Client: What is the target, and where does the antibody sit on it?

Consultant: It is a PCI domain-containing protein from Candidatus Lokiarchaeota, and the site spans helices and a short loop. All structures and binding effects here are predicted, not measured.

Client: These are the sequences, numbered sequentially along each chain rather than by an antibody scheme.

Target: MDTNDFVKDLNDAQELMRNEKYQAALVILGRLKEADKVGDFDYNLTHKLYQLISNSQSLYNQQKVLRAIKIISQEQKSISFLDLKEFVKKKEKVEIDMQILRREVEILILRSLIECKIEGNKIVF

Starting antibody Fv: VH: QVQLQQSGPRLVRPSQTLSLTCAISGDSITKIGIEWSWIRQSPSRGLEWLGRTVWYSEWYNKYAVSVESRITVNPDTSRNQFTLQLNSVTPEDTALYYCARNLDDGNSGGALAYWGQGTLVTVSS VL: QSALTQPASVSGSPGQSITISCTGTSSGGVKMNYLHWYQQHPDKAPKVLLYEVSKRPSGVSSRFSGSKSGNTASLTISGLQAEDQADYHCQSLASDKRTVFGGGTKLTVL

Backbone model:
Amino acid sequence: MDTNDFVKDLNDAQELMRNEKYQAALVILGRLKEADKVGDFDYNLTHKLYQLISNSQSLYNQQKVLRAIKIISQEQKSISFLDLKEFVKKKEKVEIDMQILRREVEILILRSLIECKIEGNKIVF
Amino acid sequence: QVQLQQSGPRLVRPSQTLSLTCAISGDSITKIGIEWSWIRQSPSRGLEWLGRTVWYSEWYNKYAVSVESRITVNPDTSRNQFTLQLNSVTPEDTALYYCARNLDDGNSGGALAYWGQGTLVTVSS
Amino acid sequence: QSALTQPASVSGSPGQSITISCTGTSSGGVKMNYLHWYQQHPDKAPKVLLYEVSKRPSGVSSRFSGSKSGNTASLTISGLQAEDQADYHCQSLASDKRTVFGGGTKLTVL
């Protein structure tokens, strides 16, 4: 894989991300991550690659967490981050680390996609 | 304003572990794509990069060849700081130690824009 | 294996232009497109002057300029001033993306 192919694949992944197809973007980015392990690709391109991987994973997680919170908020006034993690794991079949899960909830609040407050180790609707 | 505040012992005995801390204010150690580095300076070798860590939803480390068997750079997200551990020190490790953060990700090529105040560490019996 | 070579010292008079060179070895695979320059006054941490050969951070005087040709990058200081007296370091990447520094250049303003 040469640099032009690497850049083309990065651009393809970005287009998928613009269309909110994060799982498909992660397939391309995963292939590029493997190529980067054995290649001598440009420093800024490698950083761009890891930035896109991180962003796609975060946005994918946010889709799952948002769906979960919309269900939970209809039935409960609050939920702990631990219970949210277990609910997302069972309902969406995705296991999200606790530190990352808190960040995804914070981002959803900043994006105004959920109306809640974080109080210590729990979320209050 | 981003500030890096260093702490740690100034005298270390040969064969012991040198341990230094860099506390971050005005920024988050988990800001995506930011490289957190340790550099040292001595009259005989000038500036010498020792290693770095970067957060892209996982920690990615890279160390200088000269120290890679003895060095660890440890992020601590709960305290918003990162540490240098250098094992089995000798008088050759006597130097002024700096922590540093890169200029904004993706456009800097690894240029180091924010530096701690420096800690002079003497390795002597 | 990869190294950056700088002259140990350079000097100039106020008002002159001076150039400090930084040369990478081709065998080490040093990435000269990622060549950065730092200014360091006595007892102070280094300060980035230029990054990626010629880019100037906000707040750095336009008297500082950078270029490269082949494996040699150059820092040029025009209109030399007394406060320019300092150590100057170049920095780049080896082929394995490890960071390397040059040996440093002491600039004396006569």

The first step is heavy-chain I32E+V54T. I32, in CDR-H1, only grazes target S54 and R103, while V54, in CDR-H2, brushes target H47. What happens?

Consultant: The design is predicted to bind far better and becomes the template. E32 hydrogen-bonds to target S54, while T54 stays marginal. Heavy-chain S57 gains a hydrogen bond to target R103, though heavy-chain Y56 stops packing against target S54 and heavy-chain Y60 loses its bond to target K33. Glutamate plausibly suits this polar patch better than isoleucine, but neither edit can be credited alone.

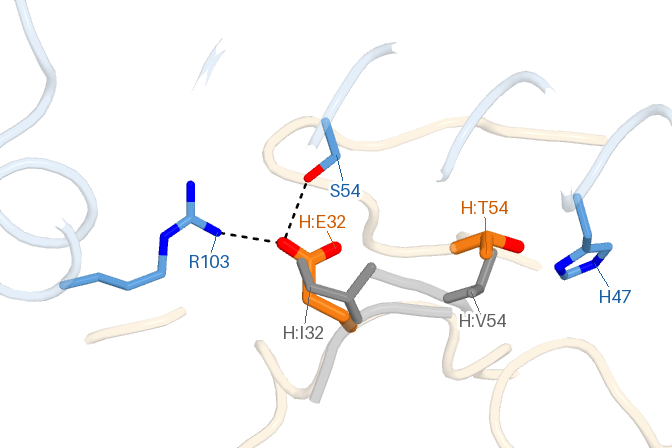
Heavy-chain I32E+V54T, with old side chains in gray, new ones in orange, and target H47, S54 and R103 in blue. Dashes in these pictures mark polar contacts in a single prediction; the text counts only contacts that most of the models share.

Client: What about heavy-chain S57I? This CDR-H2 serine hydrogen-bonds to target S54 and R103.

Consultant: Predicted binding is about the same, so the template stays. Isoleucine rests against target S54, Q57, S58 and I100, and the added packing may offset the lost hydrogen bonds.

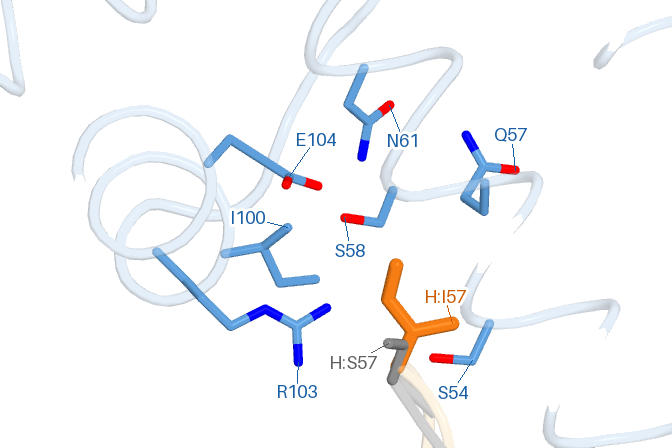
Heavy-chain S57I near target S54, Q57, S58, I100 and R103.

Client: Light-chain D96, in CDR-L3, has no lasting contact with the target. How does D96N fare?

Consultant: It is predicted to bind better, and the edit joins the template. N96 hydrogen-bonds to the backbone of target K37, and its own backbone bonds to target D40. Removing a negative charge near target D36 and D40 probably eases repulsion.

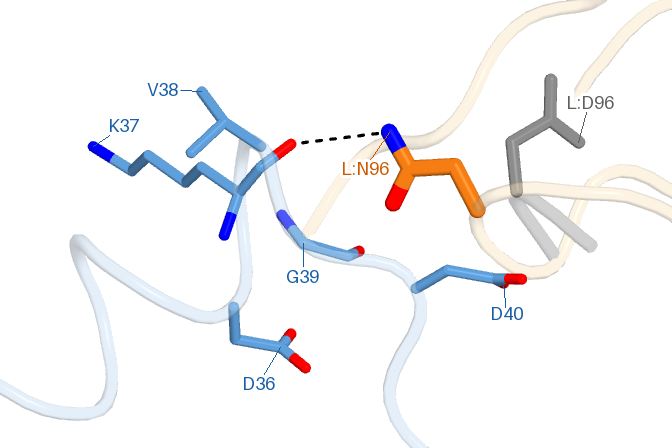
Light-chain D96N beside target D36, K37 and D40.

Client: And light-chain L93E? That CDR-L3 leucine lies against target Y43.

Consultant: This one is predicted to bind worse and is dropped. Glutamate still touches Y43, but light-chain N96 loses its bond to target K37. The likely cost is burying a charge where a hydrophobic side chain meets the ring.

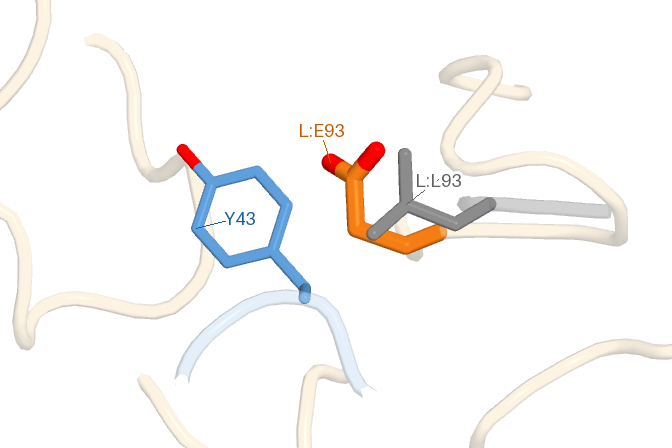
Light-chain L93E with target Y43.

Client: Next is heavy-chain Y60G + light-chain K97Q. Y60, in CDR-H2, leans on target K33 and Y50. K97, in CDR-L3, forms a salt bridge with target D36, hydrogen-bonds to target T46 and the F41 backbone, and packs against target Y43 and T46.

Consultant: The pair is predicted to bind worse, so the template stands. Q97 preserves the lysine's contacts except the salt bridge, and G60 makes no steady contact. Heavy-chain E32 gains a salt bridge to target R103, while light-chain N96 lets go of target K37. Losing either the ring or the positive charge could be responsible.

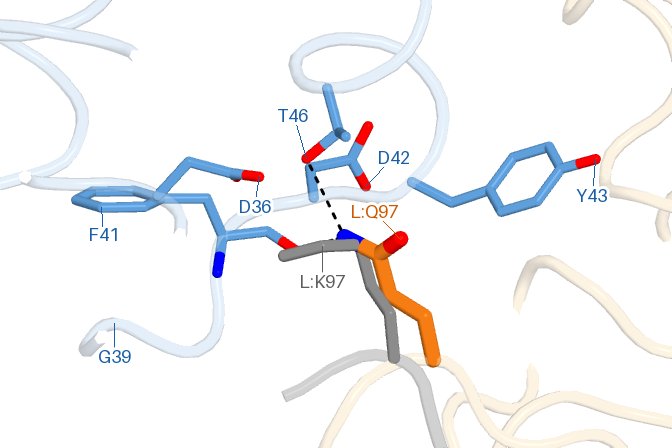
Light-chain K97Q among target D36, F41, Y43 and T46.

Client: What comes of heavy-chain E32I + light-chain K31S? E32 bonds to target S54, and K31, in CDR-L1, makes a salt bridge with target D40.

Consultant: Worse binding is predicted, and neither edit is kept. Neither new residue holds on to the target. Heavy-chain S57 also loses its bonds to target S54 and R103, as does light-chain N96 to target K37. The missing polar contacts probably matter, though each edit's share is unclear.

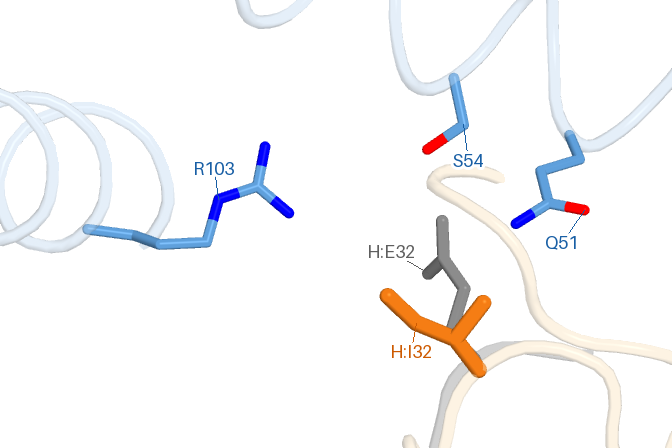
Heavy-chain E32I near target Q51, S54 and R103.

Client: How about heavy-chain I29V+E32R? I29, also in CDR-H1, has no regular partner on the target, and E32 has its bond to target S54.

Consultant: It is predicted to bind about as well as the template, which is retained. V29 stays out of contact, and R32 hydrogen-bonds to target N55 and the Q51 backbone, while heavy-chain S57 loses its hydrogen bonds. This suggests that hydrogen bonding matters more at heavy-chain 32 than the sign of the charge.

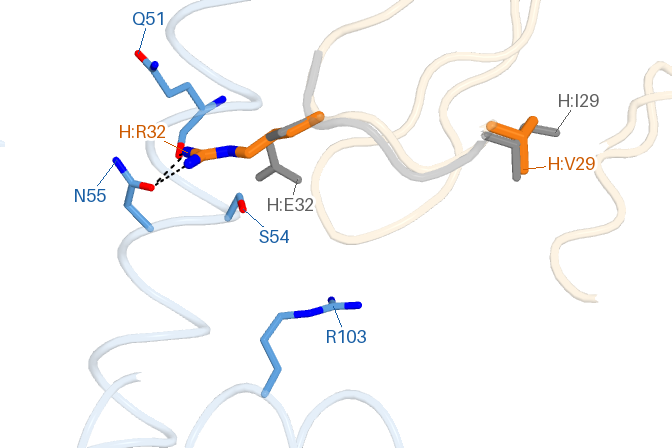
Heavy-chain I29V+E32R with target Q51, S54, N55 and R103.

Client: The next step is heavy-chain E35Q+G106N. E35, in CDR-H1, both packs against and hydrogen-bonds to target Y43 and H47. G106, in CDR-H3, skims target Y43, N44 and H47.

Consultant: That design is predicted to bind far worse and is set aside. Q35 keeps only the hydrogen bond to Y43, and N106 finds no stable contact. Heavy-chain N107 now touches target H47, but light-chain K97 loses its hold on target F41 and Y43, and light-chain N96 on target K37. The site may need the carboxylate, the glycine's flexibility, or both.

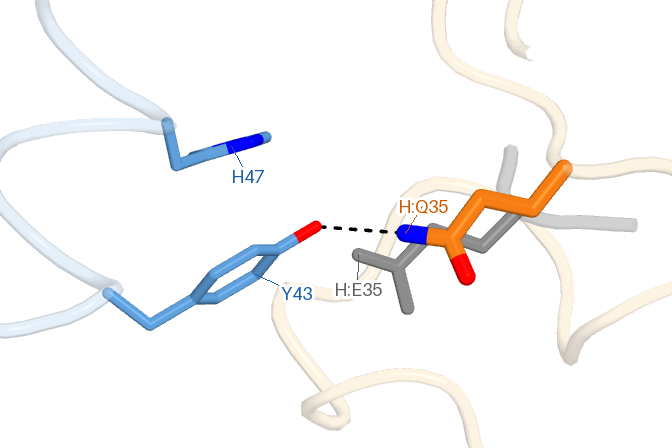
Heavy-chain E35Q beside target Y43 and H47.

Client: Light-chain Y34, in CDR-L1, covers target D42, Y43 and N44, hydrogen-bonding to D42 and N44. What does Y34N do?

Consultant: It is predicted to bind worse, so tyrosine stays. Asparagine scarcely reaches D42 and Y43, and several heavy-chain contacts rearrange. It seems too short to supply the ring's packing or the hydroxyl's reach.

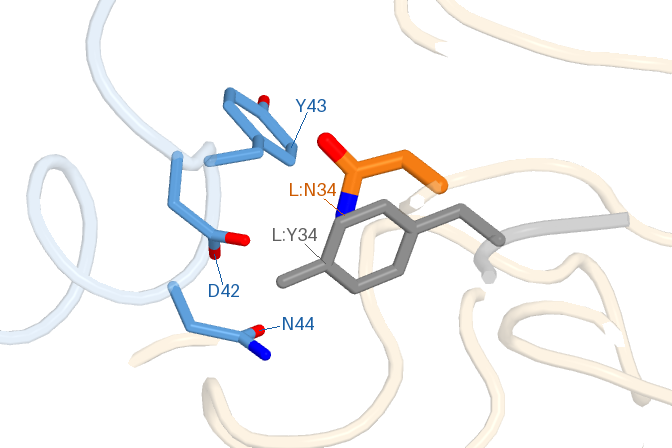
Light-chain Y34N with target D42, Y43 and N44.

Client: And heavy-chain G109I? This CDR-H3 glycine has only faint contact with target Y43.

Consultant: The prediction is far worse binding, and the template is unchanged. Isoleucine packs against target Y43, N44 and H47, and heavy-chain R52 also engages Y43. However, heavy-chain E35 and light-chain Y34 lose their packing on that tyrosine, and heavy-chain G110 loses its backbone bond to it. The added bulk appears to displace more valuable contacts.

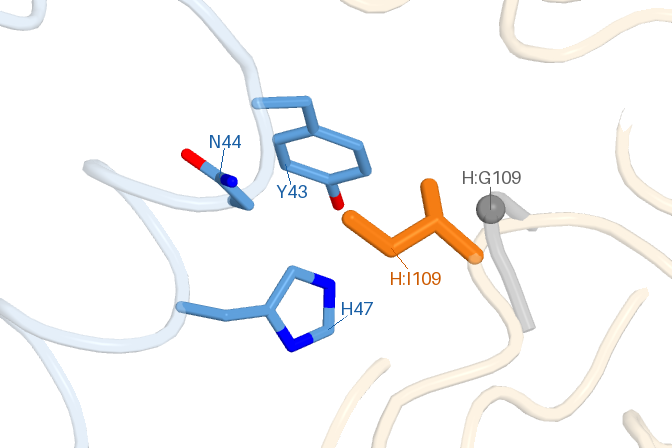
Heavy-chain G109I among target Y43, N44 and H47.

Client: What about heavy-chain G109D + light-chain S95P? G109 grazes target Y43, and S95, in CDR-L3, lightly touches target D40.

Consultant: Together they are predicted to bind far worse and are not carried forward. D109 presses on Y43, while P95 remains peripheral. Target Y43 again loses the heavy-chain G110 bond and light-chain Y34 packing, and light-chain N96 releases target K37. The repeated pattern suggests crowding at heavy-chain 109, though proline may also strain its loop.

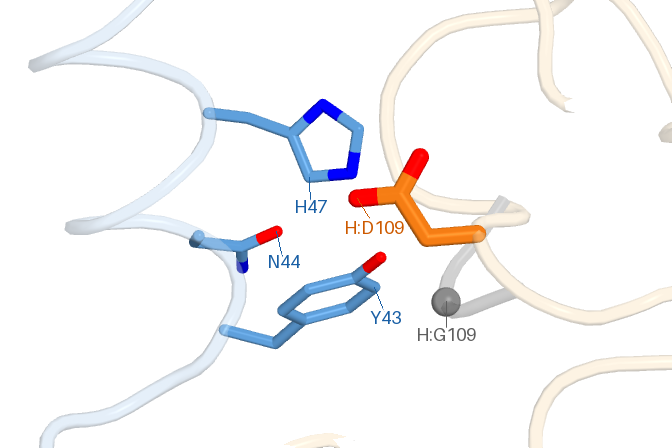
Heavy-chain G109D near target Y43, N44 and H47.

Client: Then comes light-chain K97Y, replacing the lysine that contacts target D36, F41, Y43 and T46.

Consultant: The variant is predicted to bind worse, so lysine remains. Tyrosine lies against target Y43, T46 and H47 and hydrogen-bonds to H47. That apparently cannot make up for the D36 salt bridge and the bonds to F41 and T46.

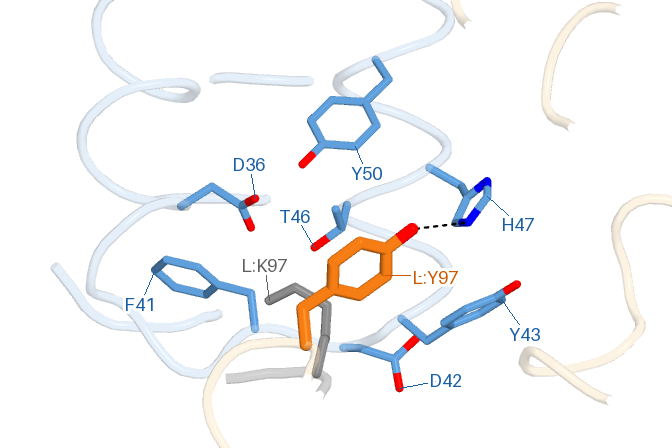
Light-chain K97Y with target D36, F41, Y43, T46 and H47.

Client: Light-chain N96 bonds to the backbone of target K37 and, through its own backbone, to target D40. What happens with N96K?

Consultant: Predicted binding hardly changes, and the template keeps asparagine. Lysine retains only the D40 bond. The earlier gain therefore probably owes more to removing aspartate's charge than to bonding with K37.

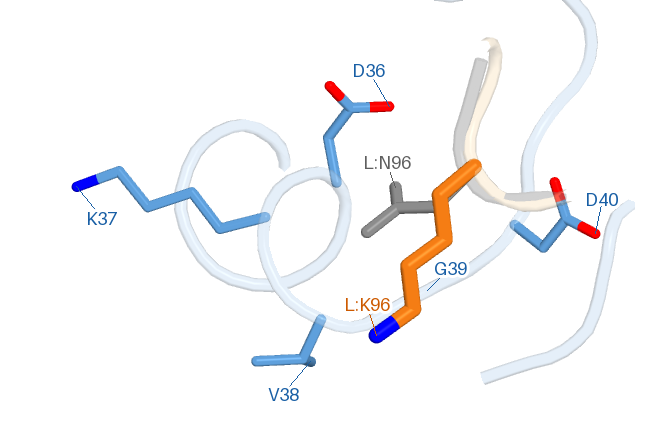
Light-chain N96K beside target D36, K37 and D40.

Client: How does heavy-chain W55L+Y60T do? W55, in CDR-H2, just reaches target Q99, and Y60 rests on target K33 and Y50.

Consultant: It is predicted to bind far worse and is discarded. The antibody cannot be placed reliably on the target, so there are no contacts to explain the result.

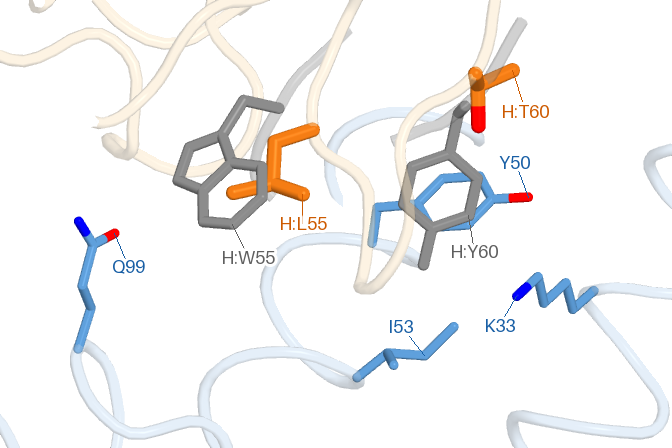
Heavy-chain W55L+Y60T with target K33, Y50, I53 and Q99.

Client: And heavy-chain Y60V alone, at that same contact with target K33 and Y50?

Consultant: Far worse binding is predicted, leaving the template as it is. Valine touches Y50 but not K33, and light-chain N96 loses its bond to target K37. The large aromatic side chain seems important for spanning this patch, although the contacts do not clearly explain why the earlier pair containing Y60G suffers less.

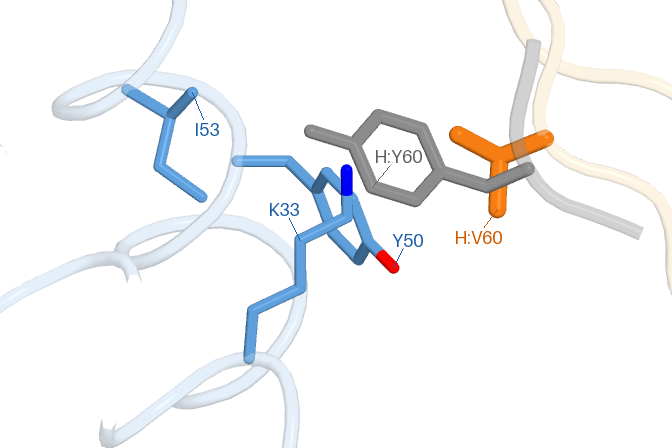
Heavy-chain Y60V near target K33, Y50 and I53.

Client: Which design comes out best overall?

Consultant: The one carrying heavy-chain I32E+V54T and light-chain D96N. It is predicted to bind far better than the starting antibody, with a confidently modelled interface.

Its sequence: VH: QVQLQQSGPRLVRPSQTLSLTCAISGDSITKEGIEWSWIRQSPSRGLEWLGRTTWYSEWYNKYAVSVESRITVNPDTSRNQFTLQLNSVTPEDTALYYCARNLDDGNSGGALAYWGQGTLVTVSS VL: QSALTQPASVSGSPGQSITISCTGTSSGGVKMNYLHWYQQHPDKAPKVLLYEVSKRPSGVSSRFSGSKSGNTASLTISGLQAEDQADYHCQSLASNKRTVFGGGTKLTVL

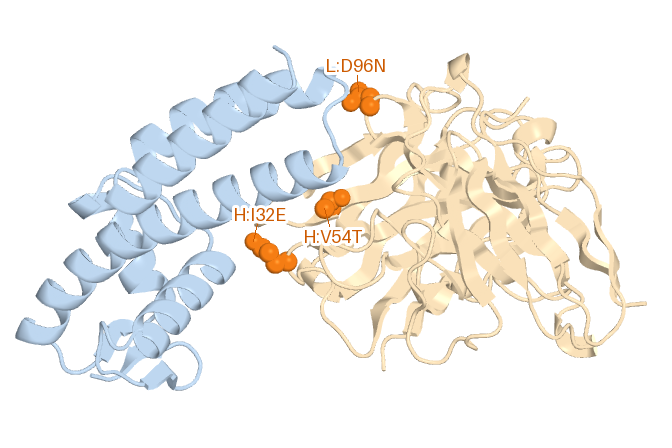
The whole final complex, with the target pale blue, the antibody pale orange, and side chains that differ from the start as orange spheres.

Client: So what does this target want from a binder?

Consultant: The predictions favor a close fit around target Y43 and H47: tyrosine at light-chain 34, hydrophobic leucine at light-chain 93, and glycine at heavy-chain 109. Heavy-chain E35 and G106 also look worth keeping, though they are only changed together. Aromatic heavy-chain Y60 is favored across target K33 and Y50.

Near the acidic target D36 and D40, they favor lysine at light-chain 97, possibly also at light-chain 31, and asparagine or lysine at light-chain 96. Around target S54 there is more latitude: heavy-chain 57 accepts serine or isoleucine, and paired edits suggest a long polar side chain at heavy-chain 32, with heavy-chain T54 alongside. They disfavor negative charge at light-chain 93 or 96, bulk at heavy-chain 109, and smaller replacements for light-chain Y34 or heavy-chain Y60.